Substitutions in an antibody Fv against a nuclear transport factor 2 family protein

The target is a nuclear transport factor 2 family protein from Hyphomicrobiales.

Target sequence: MPSDPVWTLERSFWLEGASFYDAHLHAGAVMIFPHMGTLDRISIIESLAAASRWTEVEMEERHTAAADHTIVLTYLAVAHRDTDPPYRAFCSSTYVRTGDDWMMLAHQQTPQD

Starting Fv, with heavy (HC) and light (LC) chains each numbered sequentially: VH: QVQLVQSGAEVKKPGSSVKVSCKASGGTIDDFTLSWVRQAPGQGLEWMGWISSEVGLLNYAQKFQGRVIITADESSNTAYMELNSLKSEDTAVYYCAKWVQMSDEDDSNNYIIVIDIWGQGTMVTVSS VL: DIVLTQTPLSLPVSLGDQASISCRSSQSLLDSDGGRNRHWYLQKPGQSPKLLIYKLPDLYSGVPDRFSGSGSGTDFTLKISRVEAEDLGVYFCSQKARPPRNTFGAGTKLELK

Here is the predicted structure of the unmutated complex.
Amino acid sequence: MPSDPVWTLERSFWLEGASFYDAHLHAGAVMIFPHMGTLDRISIIESLAAASRWTEVEMEERHTAAADHTIVLTYLAVAHRDTDPPYRAFCSSTYVRTGDDWMMLAHQQTPQD
Amino acid sequence: QVQLVQSGAEVKKPGSSVKVSCKASGGTIDDFTLSWVRQAPGQGLEWMGWISSEVGLLNYAQKFQGRVIITADESSNTAYMELNSLKSEDTAVYYCAKWVQMSDEDDSNNYIIVIDIWGQGTMVTVSS
Amino acid sequence: DIVLTQTPLSLPVSLGDQASISCRSSQSLLDSDGGRNRHWYLQKPGQSPKLLIYKLPDLYSGVPDRFSGSGSGTDFTLKISRVEAEDLGVYFCSQKARPPRNTFGAGTKLELK
């Protein structure tokens, strides 16, 4: 069964680097991370250039809300990297339709603990 | 409260590397956004980069790209800045510094992120 | 990147003098309503920088009210109404660049004549 294309994109935003973000972030995209406030599109991509990405992510408690060319995803992320304990955060992401593609407009992470 | 204690002064030869440590107390380093800033003798402050280990983000100033490595180790509650291929112009005091989000009480919907907590600095001298 | 230009670079004073230090930004980073993310730091000899003014004109905790800040557009100013010995040192202006970066001025040394 084919996955919803936005959930496939959401997984890739955890696992892929700056080139994927550059291709799939809306021009006005913003993200909110714990203890950093809001990052704009340029800052998001710059902050990935030297970063190691997550090696695996599970997305639990998935919910999709849709309205008029807009999809909102909410979920509990469980992200893994090498030997560290997993990072757990409640997440929301907003995608807008741009032509035939979905582009991420907003993302927020709230750590579970 | 949160304190940052850095490793001691170092004397290095050109072409070598230095790794400065920054140990946190009063908080968990993974929860911090930490910047590294340097100051050459008699000069101003120069931002080098920052790390947020919890969210897996890292940024280097373009001037230092390829020469600087910033890491953090939660088990020792310590961040590190390594600068490679040292030159005499890298002689400076190196600071680690924590970002703080400050909210206005009662008045404004504006929040500010500012460097508030500084380590004591680590003098690195590069000389033949 | 944003360049902050401070004037003067050296400011000789007598105790009790009024002092004024200026900072000019190469770009205006105004919020949607004209807000500014401008800060001032004081570095005393042998010490790390300490925050004096954040989100102009707010004084940081414990800073005496003889310090004040003002500014508009690309220009902002730190004033000391009556210089005391503990005010001597190097003053740096700072402006929030794109998160998570800060930009610093070259510094103004406040010193006795």
């Amino acid at each position: 069964m084919p996955s919803d294309p936005v959930w496939t994109l959401e997984r890739s935003f955890w696992l892929e680097g700056a080139s994927f973000y550059d291709a799939h972030l809306h021009a006005g995209a913003v993200m909110i991370f714990p203890h950093m406030g809001t990052l704009d599109r340029i800052s998001i991509i710059e902050s990935l250039a030297a970063a190691s990405r997550w090696t695996e992510v599970e997305m639990e408690e998935r919910h999709t809300a849709a309205a008029d060319h807009t999809i909102v995803l909410t979920y509990l992320a469980v992200a893994h990297r090498d030997t560290d304990p997993p990072y757990r955060a409640f997440c929301s992401s907003t995608y807008v339709r741009t032509g035939d593609d979905w582009m991420m407009l907003a993302h927020q992470q709230t750590p579970q603990d | 409260q949160v304190q940052l204690v850095q490793s001691g002064a170092e004397v290095k030869k050109p072409g070598s590397s230095v790794k400065v440590s920054c140990k946190a107390s009063g908080g968990t380093i993974d929860d911090f956004t930490l910047s590294w800033v340097r100051q050459a003798p008699g000069q101003g402050l120069e931002w080098m980069g920052w790390i947020s280990s919890e969210v897996g983000l890292l940024n280097y100033a373009q001037k230092f790209q390829g020469r600087v490595i910033i890491t953090a180790d939660e088990s020792s509650n310590t961040a590190y800045m390594e600068l490679n291929s040292l030159k005499s112009e890298d002689t400076a005091v190196y600071y680690c510094a924590k970002w703080v989000q400050m909210s206005d009480e009662d008045d404004s919907n504006n929040y500010i992120i500012v460097i508030d907590i500084w380590g004591q600095g680590t003098m690195v001298t590069v000389s033949s | 990147d944003i360049v902050l230009t401070q004037t003067p670079l050296s400011l000789p004073v007598s105790l009790g003098d009024q002092a004024s230090i200026s900072c000019r930004s190469s770009q205006s980073l105004l919020d949607s309503d004209g807000g500014r993310n401008r800060h001032w730091y004081l570095q005393k000899p042998g010490q790390s920088p300490k925050l004096l003014i954040y989100k102009l004109p707010d004084l940081y905790s414990g800073v005496p009210d003889r310090f004040s800040g003002s500014g508009s557009g690309t220009d902002f100013t730190l004033k000391i109404s009556r210089v005391e010995a503990e005010d001597l040192g190097v003053y740096f202006c700072s402006q929030k660049a794109r998160p998570p970066r800060n930009t610093f001025g070259a510094g103004t040394k406040l010193e006795l004549k």

Every structure and outcome here is a computed prediction, with no experiment to confirm it.

Mutant 1. LC R98K replaces a CDR-L3 arginine that lies against target D40 and I42 and forms a salt bridge with target E46. After the substitution, the binder likely binds as before, and the starting design remains the running best. The lysine only grazes target D40 and S43. The arginine's contacts seem dispensable, perhaps because LC R101 also pairs with target E46.

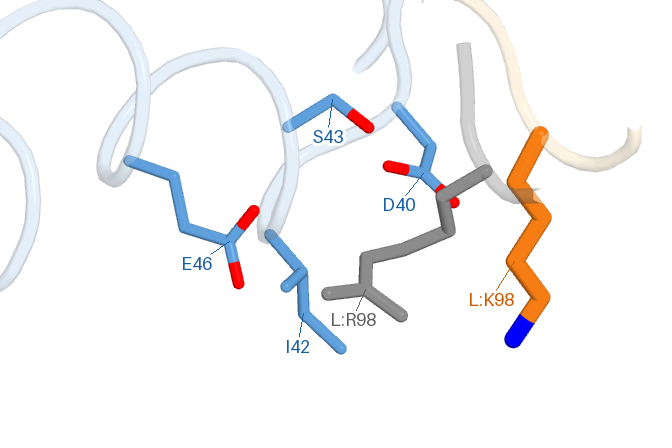
LC R98K beside target D40, I42, S43 and E46, with the old side chain gray, the new one orange and target residues blue. Throughout, dashed lines are the polar contacts of just the one model drawn; the description keeps to bonds found in a majority of the models.

Mutant 2. HC V55I and HC L57T alter CDR-H2, where the valine touches target F33 and P34 and the leucine touches target F33, M36, S47 and L48. In simulations of the complex, this mutant is predicted to bind far less favorably than the running best and is dropped. No reliable pose emerges. A short, polar threonine may cover the leucine's largely hydrophobic patch poorly, though the isoleucine could also contribute.

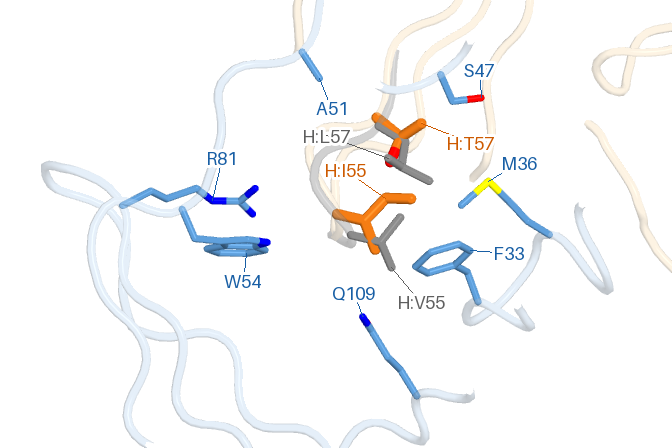
HC V55I and HC L57T laid onto the earlier design's pose, near target F33, M36, S47 and W54.

Mutant 3. HC S52V changes a CDR-H2 serine that only brushes target M36. The binder carrying it is predicted to match the running best, so serine stays. The valine rests on target H35, and contacts form elsewhere, including LC P100 with target M36, but HC L57 and HC I113 lose that methionine. The gains and losses may cancel.

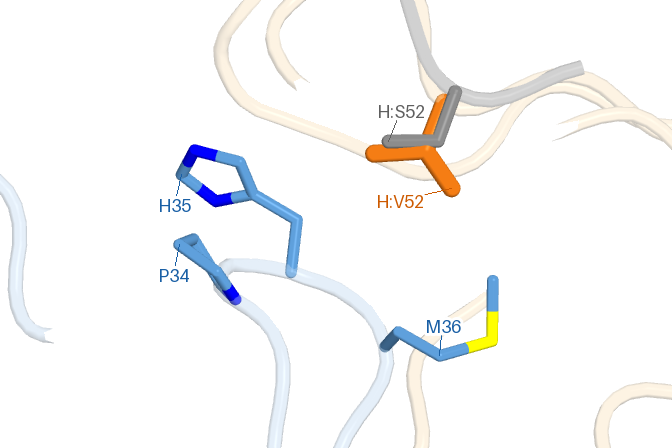
HC S52V with target P34, H35 and M36.

Mutant 4. HC D30R and HC T33P fall in CDR-H1, where the aspartate has no steady partner and the threonine hydrogen-bonds to the backbone of target H35. Predicted binding with the pair improves, making this the running best. HC R30 hydrogen-bonds to the backbone of target P85, despite sitting near the like charge of target R81. HC P33 rests against target H35, which also gains a hydrogen bond from HC E54 and contact with HC Q101. Better enclosure of this histidine may help, but neither substitution is tested alone.

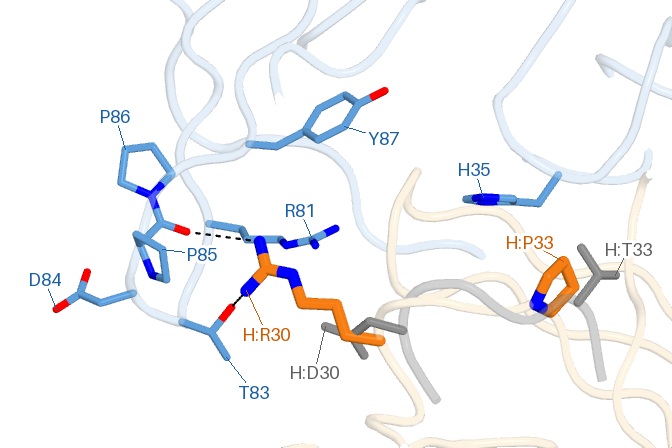
HC D30R and HC T33P with target H35, R81, T83 and P85.

Mutant 5. HC E54D, HC G56P and HC N59D in CDR-H2 come with LC P99N in CDR-L3. The glutamate engages target P34, H35 and R81, and the glycine skims target A51, S52, W54 and R81. The asparagine hydrogen-bonds to target S47, and the proline's backbone to target S43. Set against this mutant, the running best has a large predicted advantage and stays. The complex has no dependable pose. Proline at HC 56 might distort the loop, or the shorter acid at HC 54 might miss target H35, but the cause cannot be isolated.

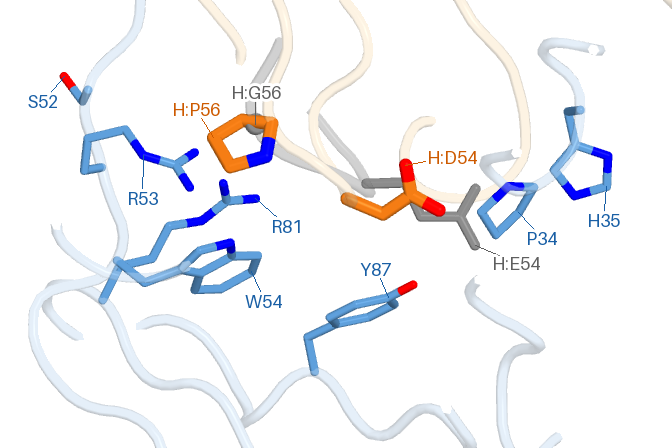
HC E54D and HC G56P with target P34, H35, W54 and R81.

Mutant 6. HC S53R and HC E54Y replace CDR-H2 neighbors whose backbones hydrogen-bond to target R81; the glutamate also touches target P34 and hydrogen-bonds to target H35. After these substitutions, the binder is expected to bind more loosely, and neither is kept. HC R53 forms a salt bridge with target D84 but presses against positively charged target R81. HC Y54 meets target P34, Y87 and P111 without the glutamate's hydrogen bonds. Repulsion and lost polar contacts may outweigh the added packing.

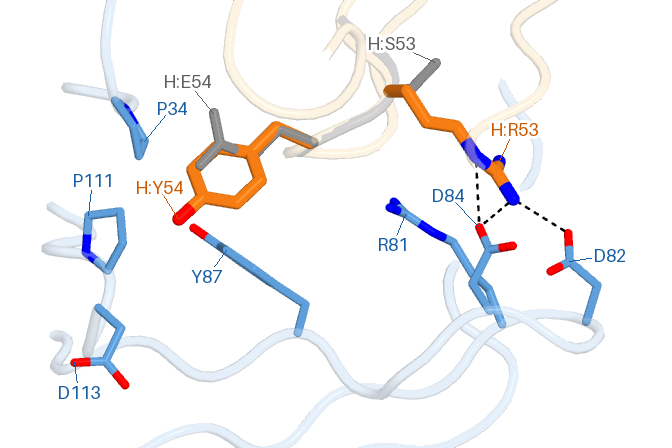
HC S53R and HC E54Y with target P34, R81, D84, Y87 and P111.

Mutant 7. HC G56L adds a side chain where CDR-H2 only skims target A51, S52, W54 and R81. In complex with the target, this mutant is predicted to bind more favorably than the running best and replaces it. The leucine settles against target R53, W54 and R81, while HC V55 reaches target Y87 and HC L57 regains target M36. It probably fills space that glycine leaves open beside the tryptophan ring and the nonpolar stems of the arginines.

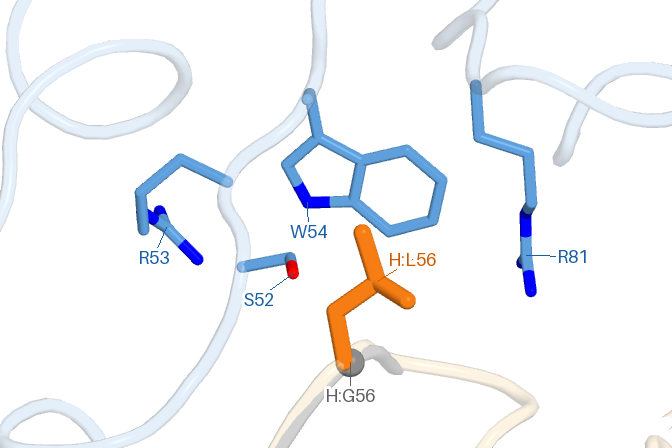
HC G56L with target S52, R53, W54 and R81.

Mutant 8. LC G34E and LC R38L in CDR-L1 join LC A97V and LC P100L in CDR-L3. Only the proline has any consistent contact, lightly touching target L39, S43 and S47. The binder carrying all four is predicted to outperform the running best and takes its place. LC L100 sits against target L39 and S43, while the other three still lack steady contacts. The leucine's longer hydrophobic reach is a plausible explanation, although the others could act through loop shape.

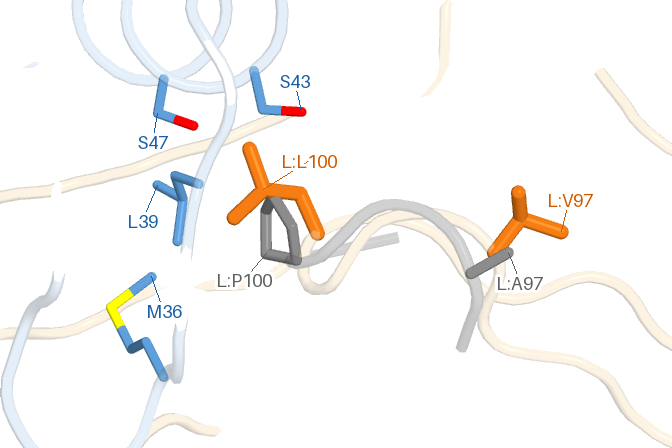
LC P100L and LC A97V with target M36, L39, S43 and S47.

Mutant 9. HC V55M and HC L58I change a CDR-H2 valine lying on target F33, P34 and Y87 and a leucine lying on target A50 and A51. Computed binding with the pair worsens, so both are discarded. HC M55 adds target M36, but HC P33 loses its packing against target H35, as does HC E54 against target P34. HC I58 keeps the leucine's backbone hydrogen bond to target S47 but loses both alanines. Methionine may crowd its neighbors, or isoleucine may have an unsuitable shape.

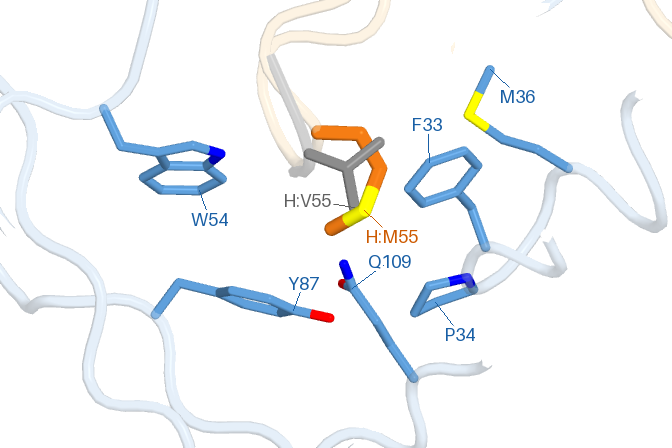
HC V55M with target F33, P34, M36 and Y87.

Mutant 10. HC L57I moves the branch point of the side chain that touches target F33, M36, S47 and L48. Between mutant and running best, the predicted advantage goes to the running best by a wide margin, and leucine stays. Isoleucine keeps the other partners but misses target L48. HC W99 also loses target M36, and LC L100 loses target L39. Since the two residues are similarly hydrophobic, this site appears to select for shape.

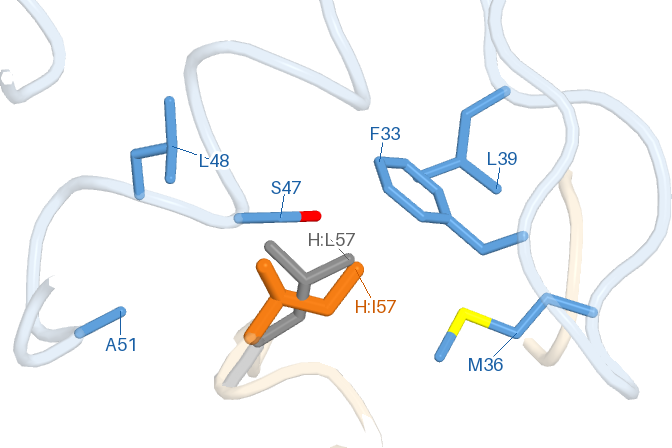
HC L57I with target F33, M36, L39, S47 and L48.

Mutant 11. HC N59R replaces the CDR-H2 asparagine that hydrogen-bonds to target S47. After this substitution, the binder is expected to bind more weakly, and the running best stands. The arginine trades that bond for a salt bridge with target E46, while HC W99 loses target M36 and LC L100 loses target L39. A long, charged side chain may unsettle more packing than its salt bridge repays.

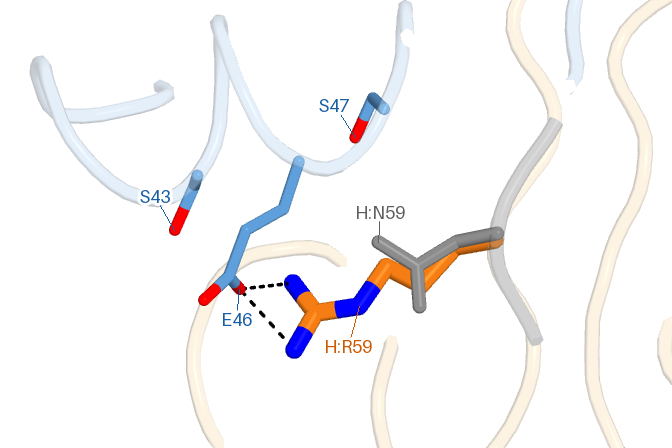
HC N59R with target S43, E46 and S47.

Mutant 12. HC L56G removes the leucine now resting on target W54 and R81, and LC L29H changes a CDR-L1 residue with no steady target contact. In simulations, this mutant is predicted to bind less favorably than the running best and is set aside. The glycine only brushes its surroundings, and the histidine finds no steady partner. HC V55 loses target Y87 and HC L57 loses target M36. This mirrors mutant 7 and points to the missing HC leucine, though an LC contribution cannot be excluded.

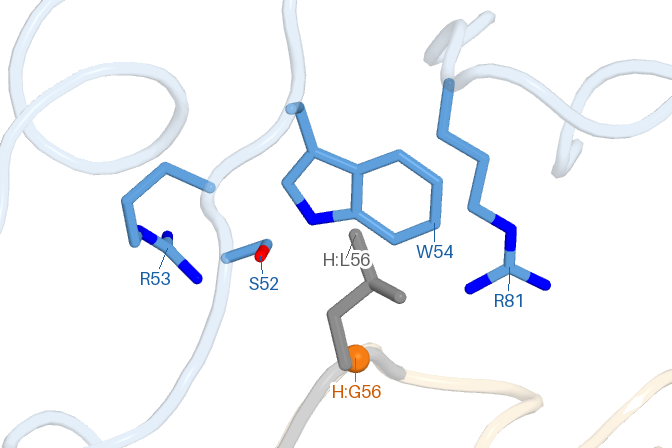
HC L56G with target S52, R53, W54 and R81.

Mutant 13. HC W50L, HC S52T and HC S53H in CDR-H2 accompany LC R98T in CDR-L3. The tryptophan covers target M36 and S47, HC S52 grazes target M36, the HC S53 backbone bonds to target R81, and the arginine touches target I42. The binder carrying this set is predicted to fall far short of the running best, which is retained. Its placement is too uncertain to assign contacts. Losing the broad tryptophan ring could matter, but any of the four may contribute.

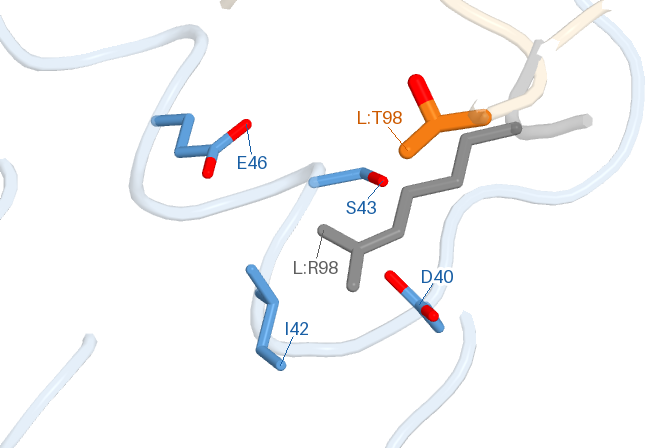
LC R98T laid onto the earlier design's pose, near target D40, I42, S43 and E46.

Mutant 14. HC V55L and HC L57S replace the valine on target F33, P34 and Y87 and the leucine on target F33, M36, S47 and L48. Predicted binding with the pair worsens sharply, leaving the running best unchanged. There is no trustworthy pose to inspect. Given mutant 10, a small polar residue at HC 57 is the likelier cause, although HC V55L is not tested separately.

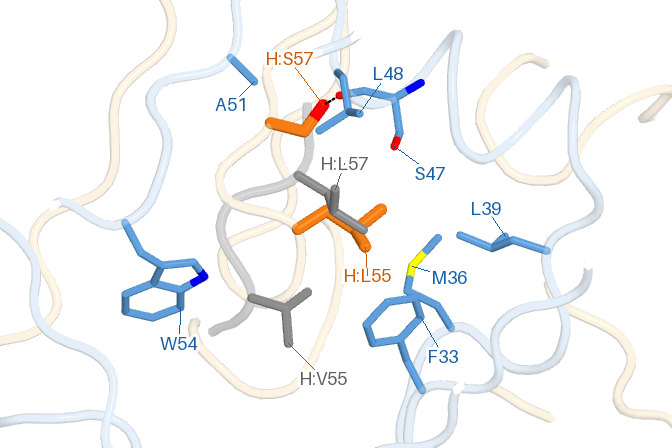
HC V55L and HC L57S with target F33, M36, S47 and L48.

The overall best is mutant 8, carrying HC D30R, T33P and G56L with LC G34E, R38L, A97V and P100L. It is predicted to bind far better than the starting design, with a confidently modelled interface.

Final sequence: VH: QVQLVQSGAEVKKPGSSVKVSCKASGGTIRDFPLSWVRQAPGQGLEWMGWISSEVLLLNYAQKFQGRVIITADESSNTAYMELNSLKSEDTAVYYCAKWVQMSDEDDSNNYIIVIDIWGQGTMVTVSS VL: DIVLTQTPLSLPVSLGDQASISCRSSQSLLDSDEGRNLHWYLQKPGQSPKLLIYKLPDLYSGVPDRFSGSGSGTDFTLKISRVEAEDLGVYFCSQKVRPLRNTFGAGTKLELK

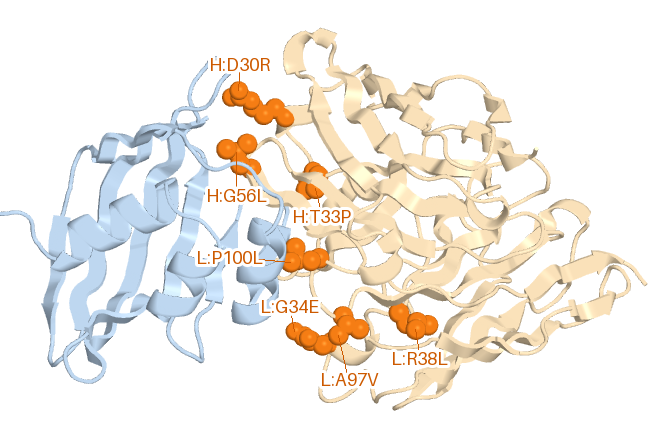
The whole final complex, with the target pale blue, the binder pale orange and side chains that differ from the start as orange spheres.

For this target, the predictions favor an interface built on hydrophobic CDR-H2 residues. Single substitutions give the clearest support to leucine at HC 57, against target F33, M36 and L48, and leucine at HC 56, against target W54 and R81. They also favor asparagine over arginine at HC 59, beside target S47. Less directly, they support keeping HC W50, V55 and L58 for packing and HC E54 for its hydrogen bond to target H35.

Around that core, HC R30 near target P85, HC P33 on target H35 and LC L100 on target L39 are favored as parts of combinations. HC 52 tolerates valine and LC 98 tolerates lysine. The predictions argue against reshaping or shrinking HC L57 and, more tentatively, against enlarging HC V55. They also disfavor gaining CDR-H2 salt bridges at the cost of existing hydrogen bonds and close packing.